# Designing a minibinder against YhcF

The target is YhcF, a GntR-family DNA-binding transcriptional regulator from Sporosarcina.

Target sequence: MLEMDGEKPIYVQIAEWLEREIIDETLKTDAKVYSQYQLAELFNINPATAGKGLTILLDAELIYKKRGLGTFVSADARKKLLAKRKDRTLRRLVHELLDEAKLLGIEEEQLFQLIRAERKERL

Starting binder sequence: SEAERQRRLVQMAKLYKLRYETAQDNGRSVEGVKARARAYTGYLAEHKILLPRSIRQVARALREVLGDEEVDAFARAAQ

Backbone model:
Amino acid sequence: MLEMDGEKPIYVQIAEWLEREIIDETLKTDAKVYSQYQLAELFNINPATAGKGLTILLDAELIYKKRGLGTFVSADARKKLLAKRKDRTLRRLVHELLDEAKLLGIEEEQLFQLIRAERKERL
Amino acid sequence: SEAERQRRLVQMAKLYKLRYETAQDNGRSVEGVKARARAYTGYLAEHKILLPRSIRQVARALREVLGDEEVDAFARAAQ
């Protein structure tokens, strides 16, 4: 749910919550997305704030509008979101690994050898 | 805090209502949502963790999902 006292703006948290609904396939391709008023009621927030969350997904083309009918999940939304999460997660883990290696004085080549050794053990 | 706990418990009921509406809007079966909402009300009634105002809010949110009879039984049991 939302972290009202968290560091992220509420509308960003709403956008991330909506992205999870798409990733989890609660909302499939072309499914009708929640209105700003439904989100406002769910989260007990201003509808304008919920609308900002929806705009983030609209700008990213994860959802699309049909005039007079509402907002709907785009065909490639889940694929885009999964690709983004994989890239973001791997990059973060790699950065953490490189930071730790720097702290321990492990050179890049030593790090590659460790990765290769661990991969062989898993095969 | 207790107030935040109550708000989160009511919010979960509102989420089940939203999921029910979404299933209807998308021509999907509502039976899964109804079953989960029913399990949730059973949990709330068994553990008696809702304040009176929260009981009313949960009942209001889930009346369309579970029907008057089941919600009224929940409201009585949750006190």

All structures and binding outcomes here are computed predictions, not laboratory measurements.

## The middle and far end of the binder's first helix

Q: With the starting binder as the template, what does glutamate in place of Arg19 do?

A: It is predicted to weaken binding. Arg19 forms a salt bridge with the target's Glu21 and rests against its Thr26. The new design has no reliable pose, plausibly because two negative charges now face each other.

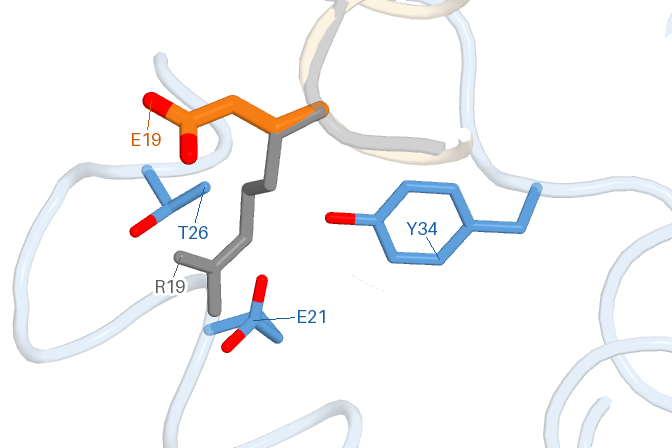
Glutamate in place of Arg19 near the target's Glu21, Thr26 and Tyr34, with the old side chain gray, the new one orange and target residues blue. Each close-up shows one of several predicted models, with close polar atoms joined by dashes; only those that persist from model to model count as bonds in the text.

Q: What about leucine in place of Arg19?

A: Predicted binding is reduced, and the binder's placement is uncertain. Leucine brings no repelling charge, but it cannot hydrogen-bond to the target's Glu21, which suggests that a greasy side chain alone is insufficient.

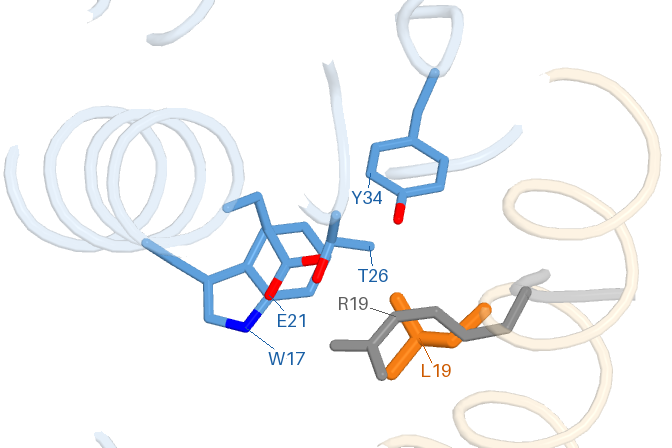
Leucine in place of Arg19, with the target's Trp17, Glu21 and Thr26.

Q: How does glutamate in place of the binder's Asn26 fare?

A: It comes out behind in the prediction. Asn26 lies against Ala31 in a target loop and hydrogen-bonds to the backbone of Lys32. Glutamate is longer and lacks the amide's hydrogen-bond donor, which may be why no dependable pose emerges.

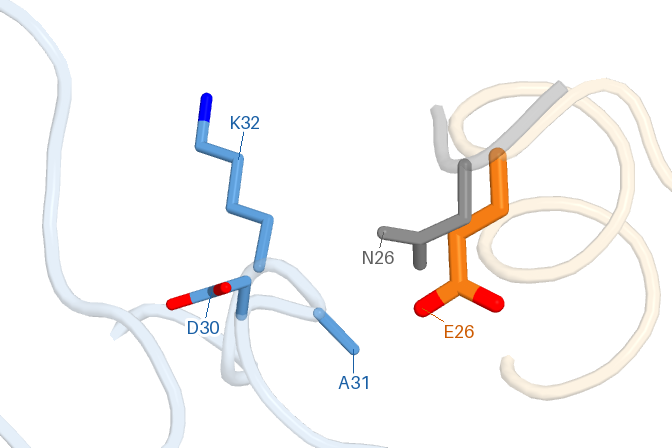
Glutamate in place of Asn26, beside the target's Asp30, Ala31 and Lys32.

Q: Suppose the binder takes valine in place of Lys17, alanine in place of Glu21 and glutamate in place of Arg28?

A: The design is inferior by the score. In the template, Lys17 pairs with the target's Glu41, Glu21 hydrogen-bonds to its Gln38, and the loop residue Arg28 grazes its Thr26. Valine and alanine cannot make those polar links, but the pose is uncertain and no single substitution can be blamed.

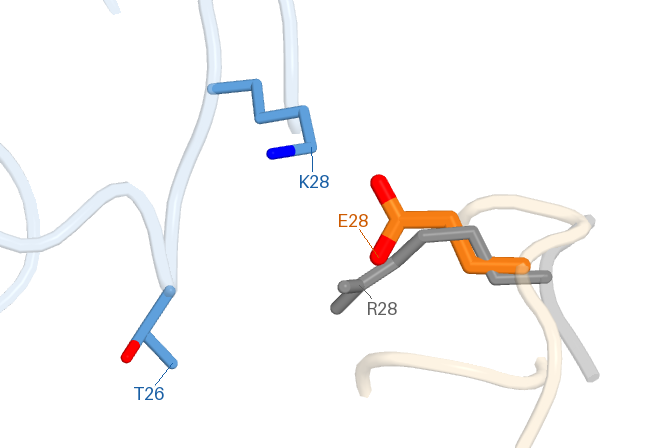
Glutamate in place of Arg28, near the target's Thr26 and Lys28.

Q: What follows from tyrosine in place of Asn26?

A: This is predicted to impair binding, and the complex is poorly defined. A bulky ring probably cannot reproduce the small amide's close fit against the target's Ala31 and the backbone of its Lys32.

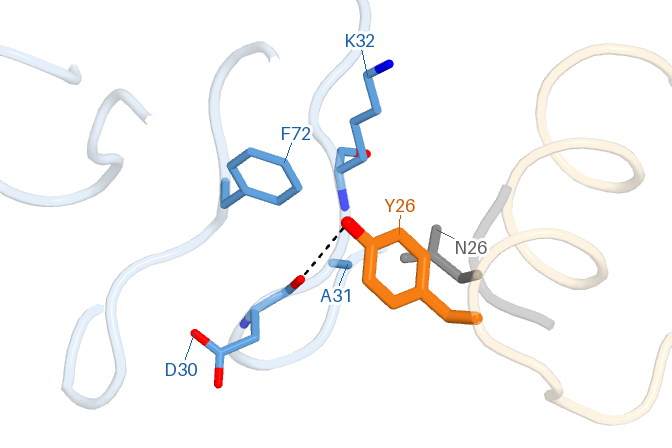
Tyrosine in place of Asn26, with the target's Ala31, Lys32 and Phe72.

Q: And threonine in place of Arg19?

A: Predicted binding is reduced, with no trustworthy pose. Threonine has a hydroxyl to offer, but it is probably too short to reach the target's Glu21 as arginine does.

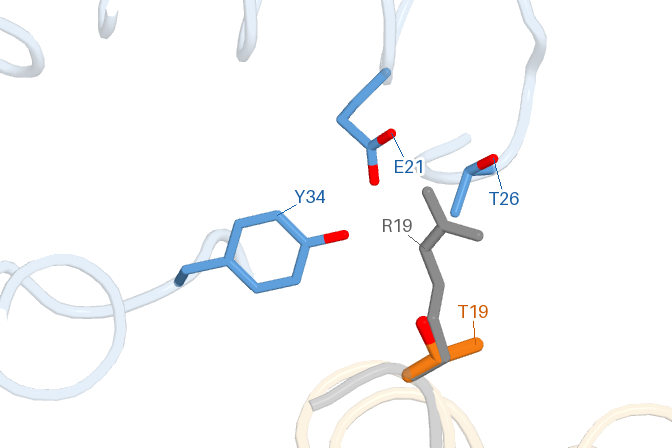
Threonine in place of Arg19, overlaid on the template's pose near the target's Glu21 and Thr26.

## The face toward the target's Met1, Glu41 and Leu42

Q: What happens with valine in place of Gln11, arginine in place of Lys17 and histidine in place of Arg19?

A: The combination is predicted to weaken binding. Gln11 touches the target's Met1 and Phe43 in the template, while Lys17 and Arg19 each make a salt bridge. Arginine keeps the charge at 17, whereas valine and histidine shorten their side chains. Without a settled pose, their effects cannot be separated.

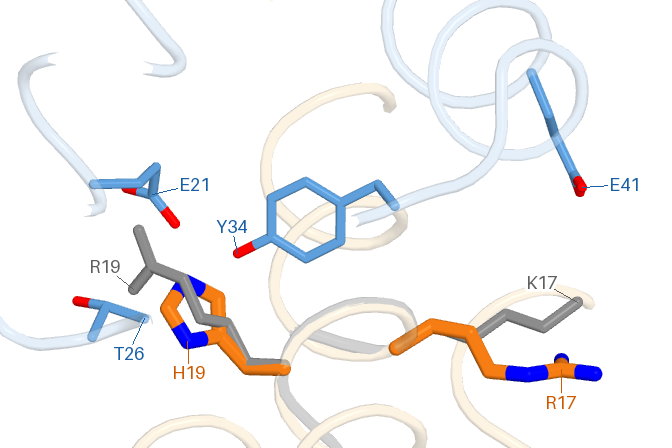
Histidine in place of Arg19 and arginine in place of Lys17, overlaid on the template's pose by the target's Glu21, Thr26 and Glu41.

Q: How does histidine in place of Lys14 compare?

A: It is inferior by the score. The binder's Lys14 lies along the target's Leu42 and hydrogen-bonds to the backbone of Glu41. A shorter, stiffer histidine may be unable to do both, though its pose is too uncertain to tell.

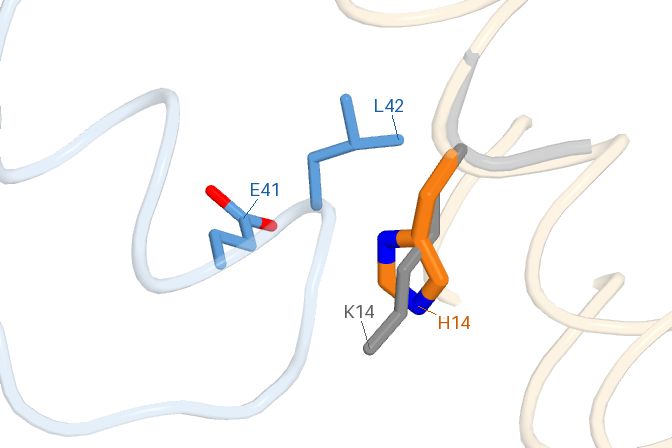
Histidine in place of Lys14, beside the target's Glu41 and Leu42.

Q: What comes of aspartate in place of Arg8, tryptophan in place of Gln11 and asparagine in place of Thr22?

A: Predicted binding is greatly improved, and this design becomes the template. Asp8 touches the target's Met1, where Arg8 had no lasting contact. Trp11 keeps glutamine's contacts with Met1 and Phe43 and extends across the target's hydrophobic Trp17 and Leu42. Asn22 rests on Tyr34 as threonine did, while adding a hydrogen bond to the backbone of Lys32.

Elsewhere on the binder, Asn26 now packs against Lys32 and Leu15 leaves Met1. Any of the three substitutions could contribute to the gain.

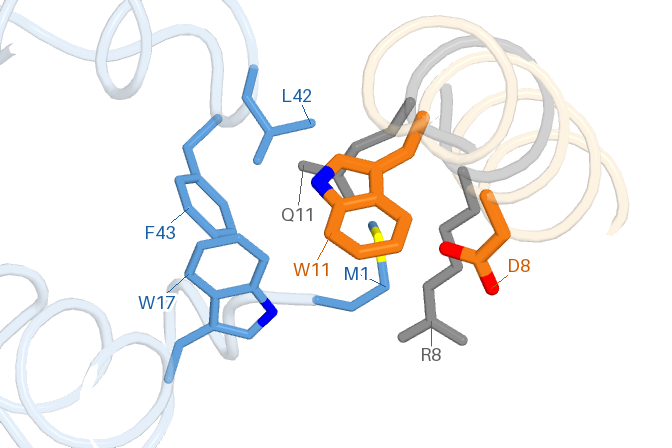
Tryptophan in place of Gln11 and aspartate in place of Arg8, with the target's Met1, Trp17, Leu42 and Phe43.

Q: On this template, what does alanine in place of Lys17 do?

A: It is predicted to impair binding. The salt bridge to the target's Glu41 disappears, and alanine finds no steady partner. With only this residue changed, the charge pair appears to be worth keeping.

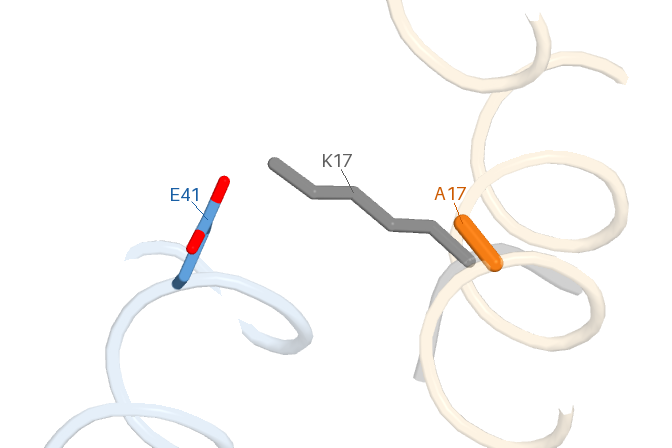
Alanine in place of Lys17, opposite the target's Glu41.

## Around the target's Lys32 and Gln38

Q: What if the binder has lysine in place of Glu21, aspartate in place of Asn22 and arginine in place of Asp25?

A: The design comes out far behind in the prediction, with no reliable pose. In the template, Glu21 bonds to the target's Gln38, Asn22 bonds to the Lys32 backbone, and Asp25 brushes both residues. Aspartate lacks asparagine's donor, and the new positive charges may sit poorly near Lys32, but the causes remain entangled.

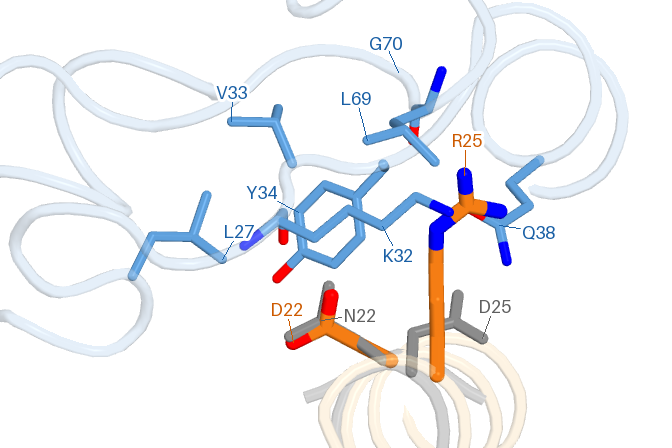
Aspartate in place of Asn22 and arginine in place of Asp25, overlaid on the template's pose near the target's Lys32, Tyr34 and Gln38.

Q: What is the effect of arginine in place of Gln24?

A: Predicted binding is essentially unchanged. Neither side chain holds a contact with the target, so this helix position seems to lie outside the interface. The binder's Lys17 gains some packing against Glu41, but the template stays as it is.

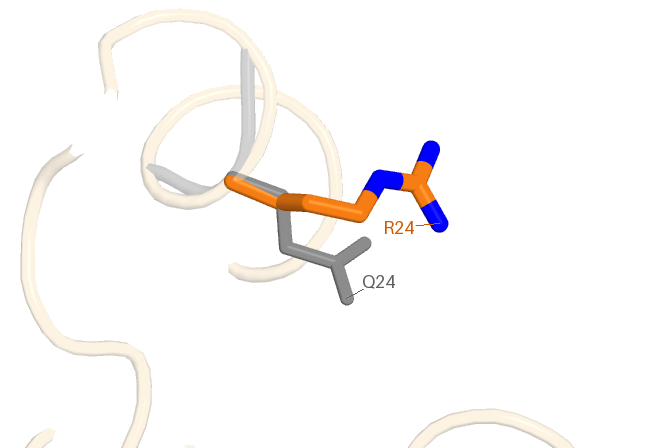
Arginine in place of Gln24, with no target residue close enough to draw.

Q: And tyrosine in place of Asp25?

A: This is predicted to weaken binding sharply. Tyrosine packs against the target's Lys32, which aspartate only brushes, but the binder's Glu21 loses its hydrogen bond to Gln38. The ring may disturb that neighbor, and it also removes a negative charge near Lys32. An added contact need not be a net gain.

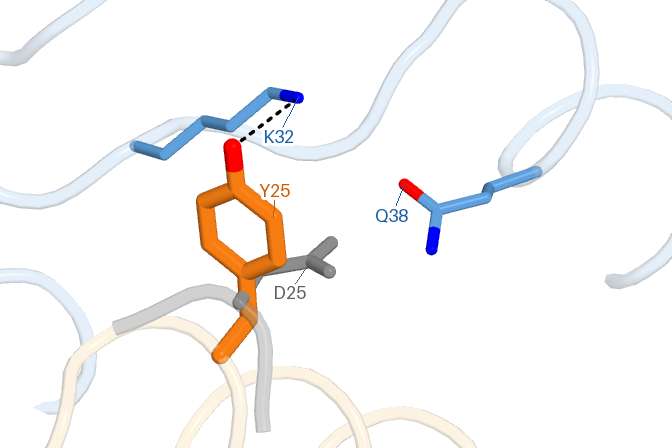
Tyrosine in place of Asp25, by the target's Lys32 and Gln38.

## Along the length of the binding helix

Q: How does a design fare with isoleucine in place of Trp11, leucine in place of Lys17 and methionine in place of Arg28?

A: It is far inferior by the score, and its placement is uncertain. Isoleucine offers less surface than Trp11 spreads over the target's hydrophobic patch, and leucine cannot form a salt bridge with Glu41. Arg28 has no steady contact to lose. The missing charge at 17 fits the alanine result, but may not be the whole explanation.

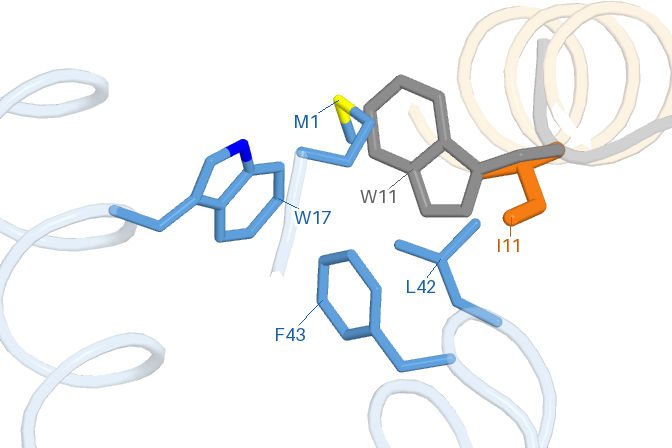
Isoleucine in place of Trp11, with the target's Met1, Trp17, Leu42 and Phe43.

Q: What about asparagine in place of Asp8, aspartate in place of the binder's Glu21 and tyrosine in place of Asn26?

A: Predicted binding is greatly reduced, and no dependable pose emerges. The replaced residues meet the target at Met1, at Gln38, and at Ala31 and Lys32, respectively. Tyrosine at 26 was already unfavorable alone, and the shorter aspartate may miss Gln38, though each one's share is unknown.

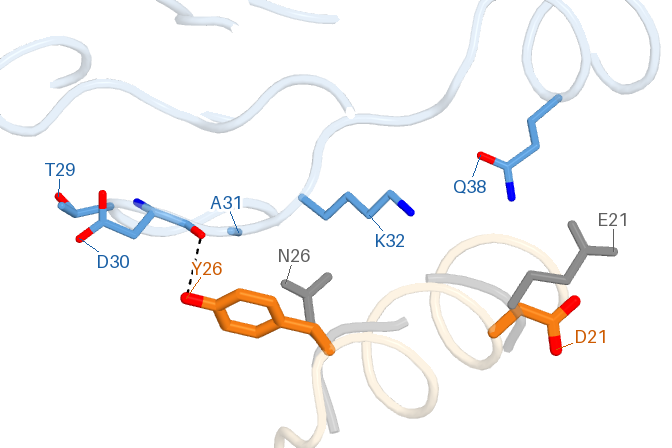
Tyrosine in place of Asn26 and aspartate in place of Glu21, near the target's Ala31, Lys32 and Gln38.

Q: What does tyrosine in place of Arg19 do?

A: It is predicted to strengthen binding, and this design becomes the template. The salt bridge to the target's Glu21 gives way to a hydrogen bond, and the ring packs against both Glu21 and Thr26. The site seems to reward a long hydrogen-bond donor with a broad surface, charged or not.

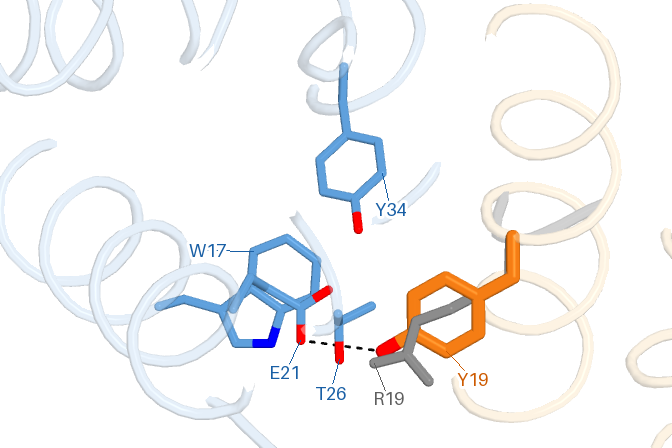
Tyrosine in place of Arg19, with the target's Trp17, Glu21, Thr26 and Tyr34.

Q: What happens with glutamine in place of Trp11, restoring the starting residue?

A: Predicted binding is about the same, so the template keeps tryptophan. Glutamine still touches the target's Met1, and trades the other packing for a hydrogen bond to the Leu42 backbone. The binder's Lys14 regains its bond to the Glu41 backbone, and Leu15 returns to Met1 as Asp8 leaves it. These exchanges may balance out, which suggests that tryptophan alone does not explain the earlier large gain.

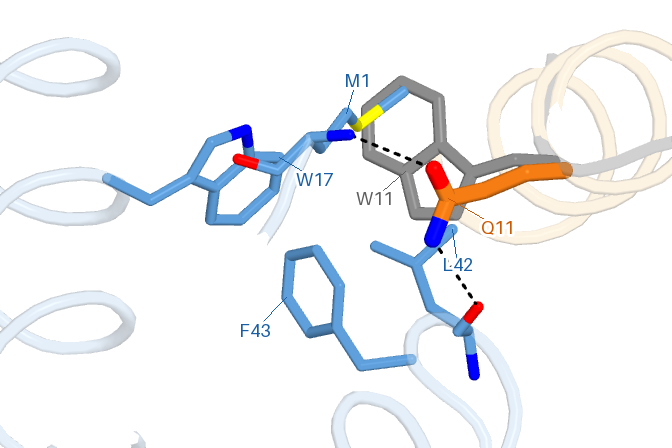
Glutamine in place of Trp11, beside the target's Met1, Trp17, Leu42 and Phe43.

Q: How does glutamate in place of Asn22 compare?

A: It comes out far behind in the prediction, without a settled pose. Asn22 fits against the target's Tyr34 and bonds to the Lys32 backbone. A longer, charged side chain that cannot donate a hydrogen bond probably suits that spot poorly.

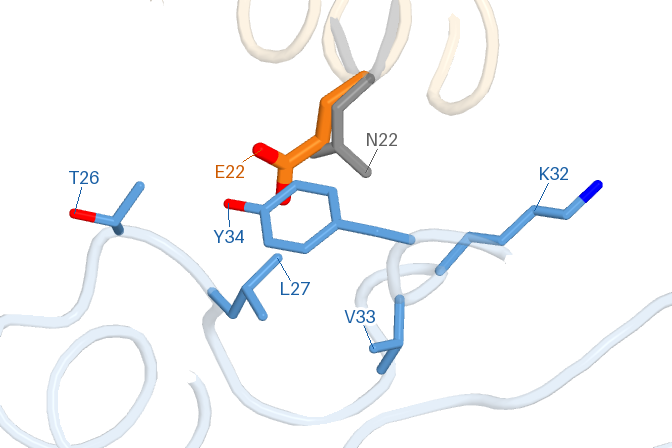
Glutamate in place of Asn22, overlaid on the template's pose near the target's Lys32, Val33 and Tyr34.

Q: And glutamine in place of Tyr19?

A: It is predicted to impair binding. Glutamine keeps none of tyrosine's contacts with the target's Glu21 and Thr26, although the binder's Asp25 now packs against Lys32. A donor group apparently needs enough reach and bulk to be useful here.

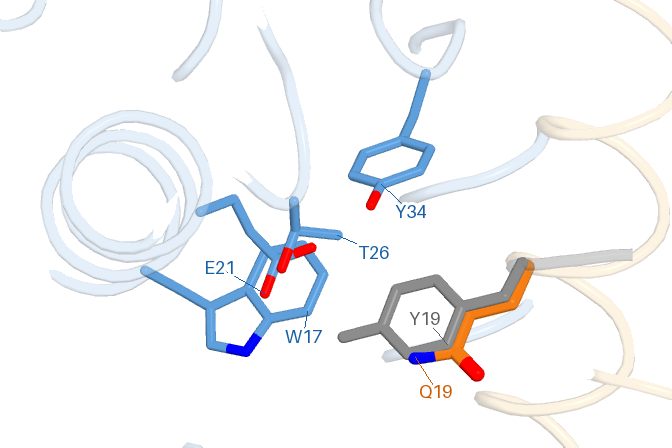
Glutamine in place of Tyr19, with the target's Glu21, Thr26 and Tyr34.

## The interface as a whole

The best design carries aspartate in place of Arg8, tryptophan in place of Gln11, tyrosine in place of Arg19 and asparagine in place of Thr22. It is far superior to the starting binder by the score, and its interface is predicted with confidence.

Its sequence: SEAERQRDLVWMAKLYKLYYENAQDNGRSVEGVKARARAYTGYLAEHKILLPRSIRQVARALREVLGDEEVDAFARAAQ

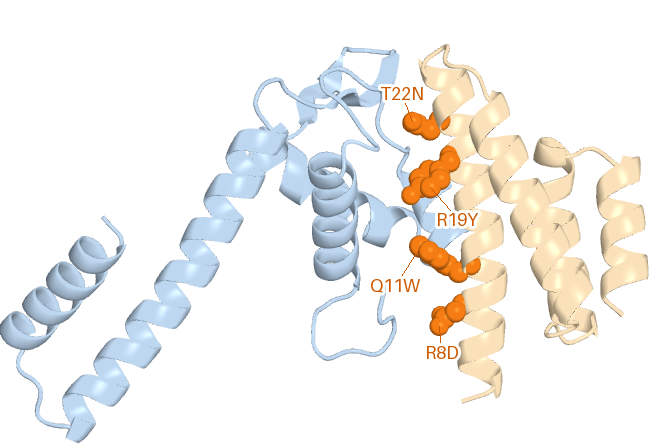
The whole complex, with the target pale blue, the binder pale orange and the side chains that differ from the start as orange spheres.

The predictions favor a binder whose first helix combines hydrophobic packing with well-placed polar groups. Leu15 rests on the target's Trp17 and Leu42, and Leu18 on its Trp17, Tyr34 and Gln38, though neither leucine is varied here. Position 11 covers the neighboring patch with tryptophan but does about as well with glutamine. Asp8 touches the target's Met1, with its own contribution unresolved.

Among the binder's polar positions, the predictions favor lysine at 17 for the target's Glu41, and tyrosine at 19, ahead of arginine, for its Glu21 and Thr26. They favor small amides at 22 and 26, where both asparagines bond to the target's Lys32 backbone. The binder's Glu21 also appears useful for reaching Gln38, although it is never changed alone. Position 24 tolerates arginine.

They disfavor removing the positive charge at 17, shorter or acidic side chains at 19, glutamate at 22 or 26, tyrosine at 25 or 26 and, in the starting binder, histidine at 14.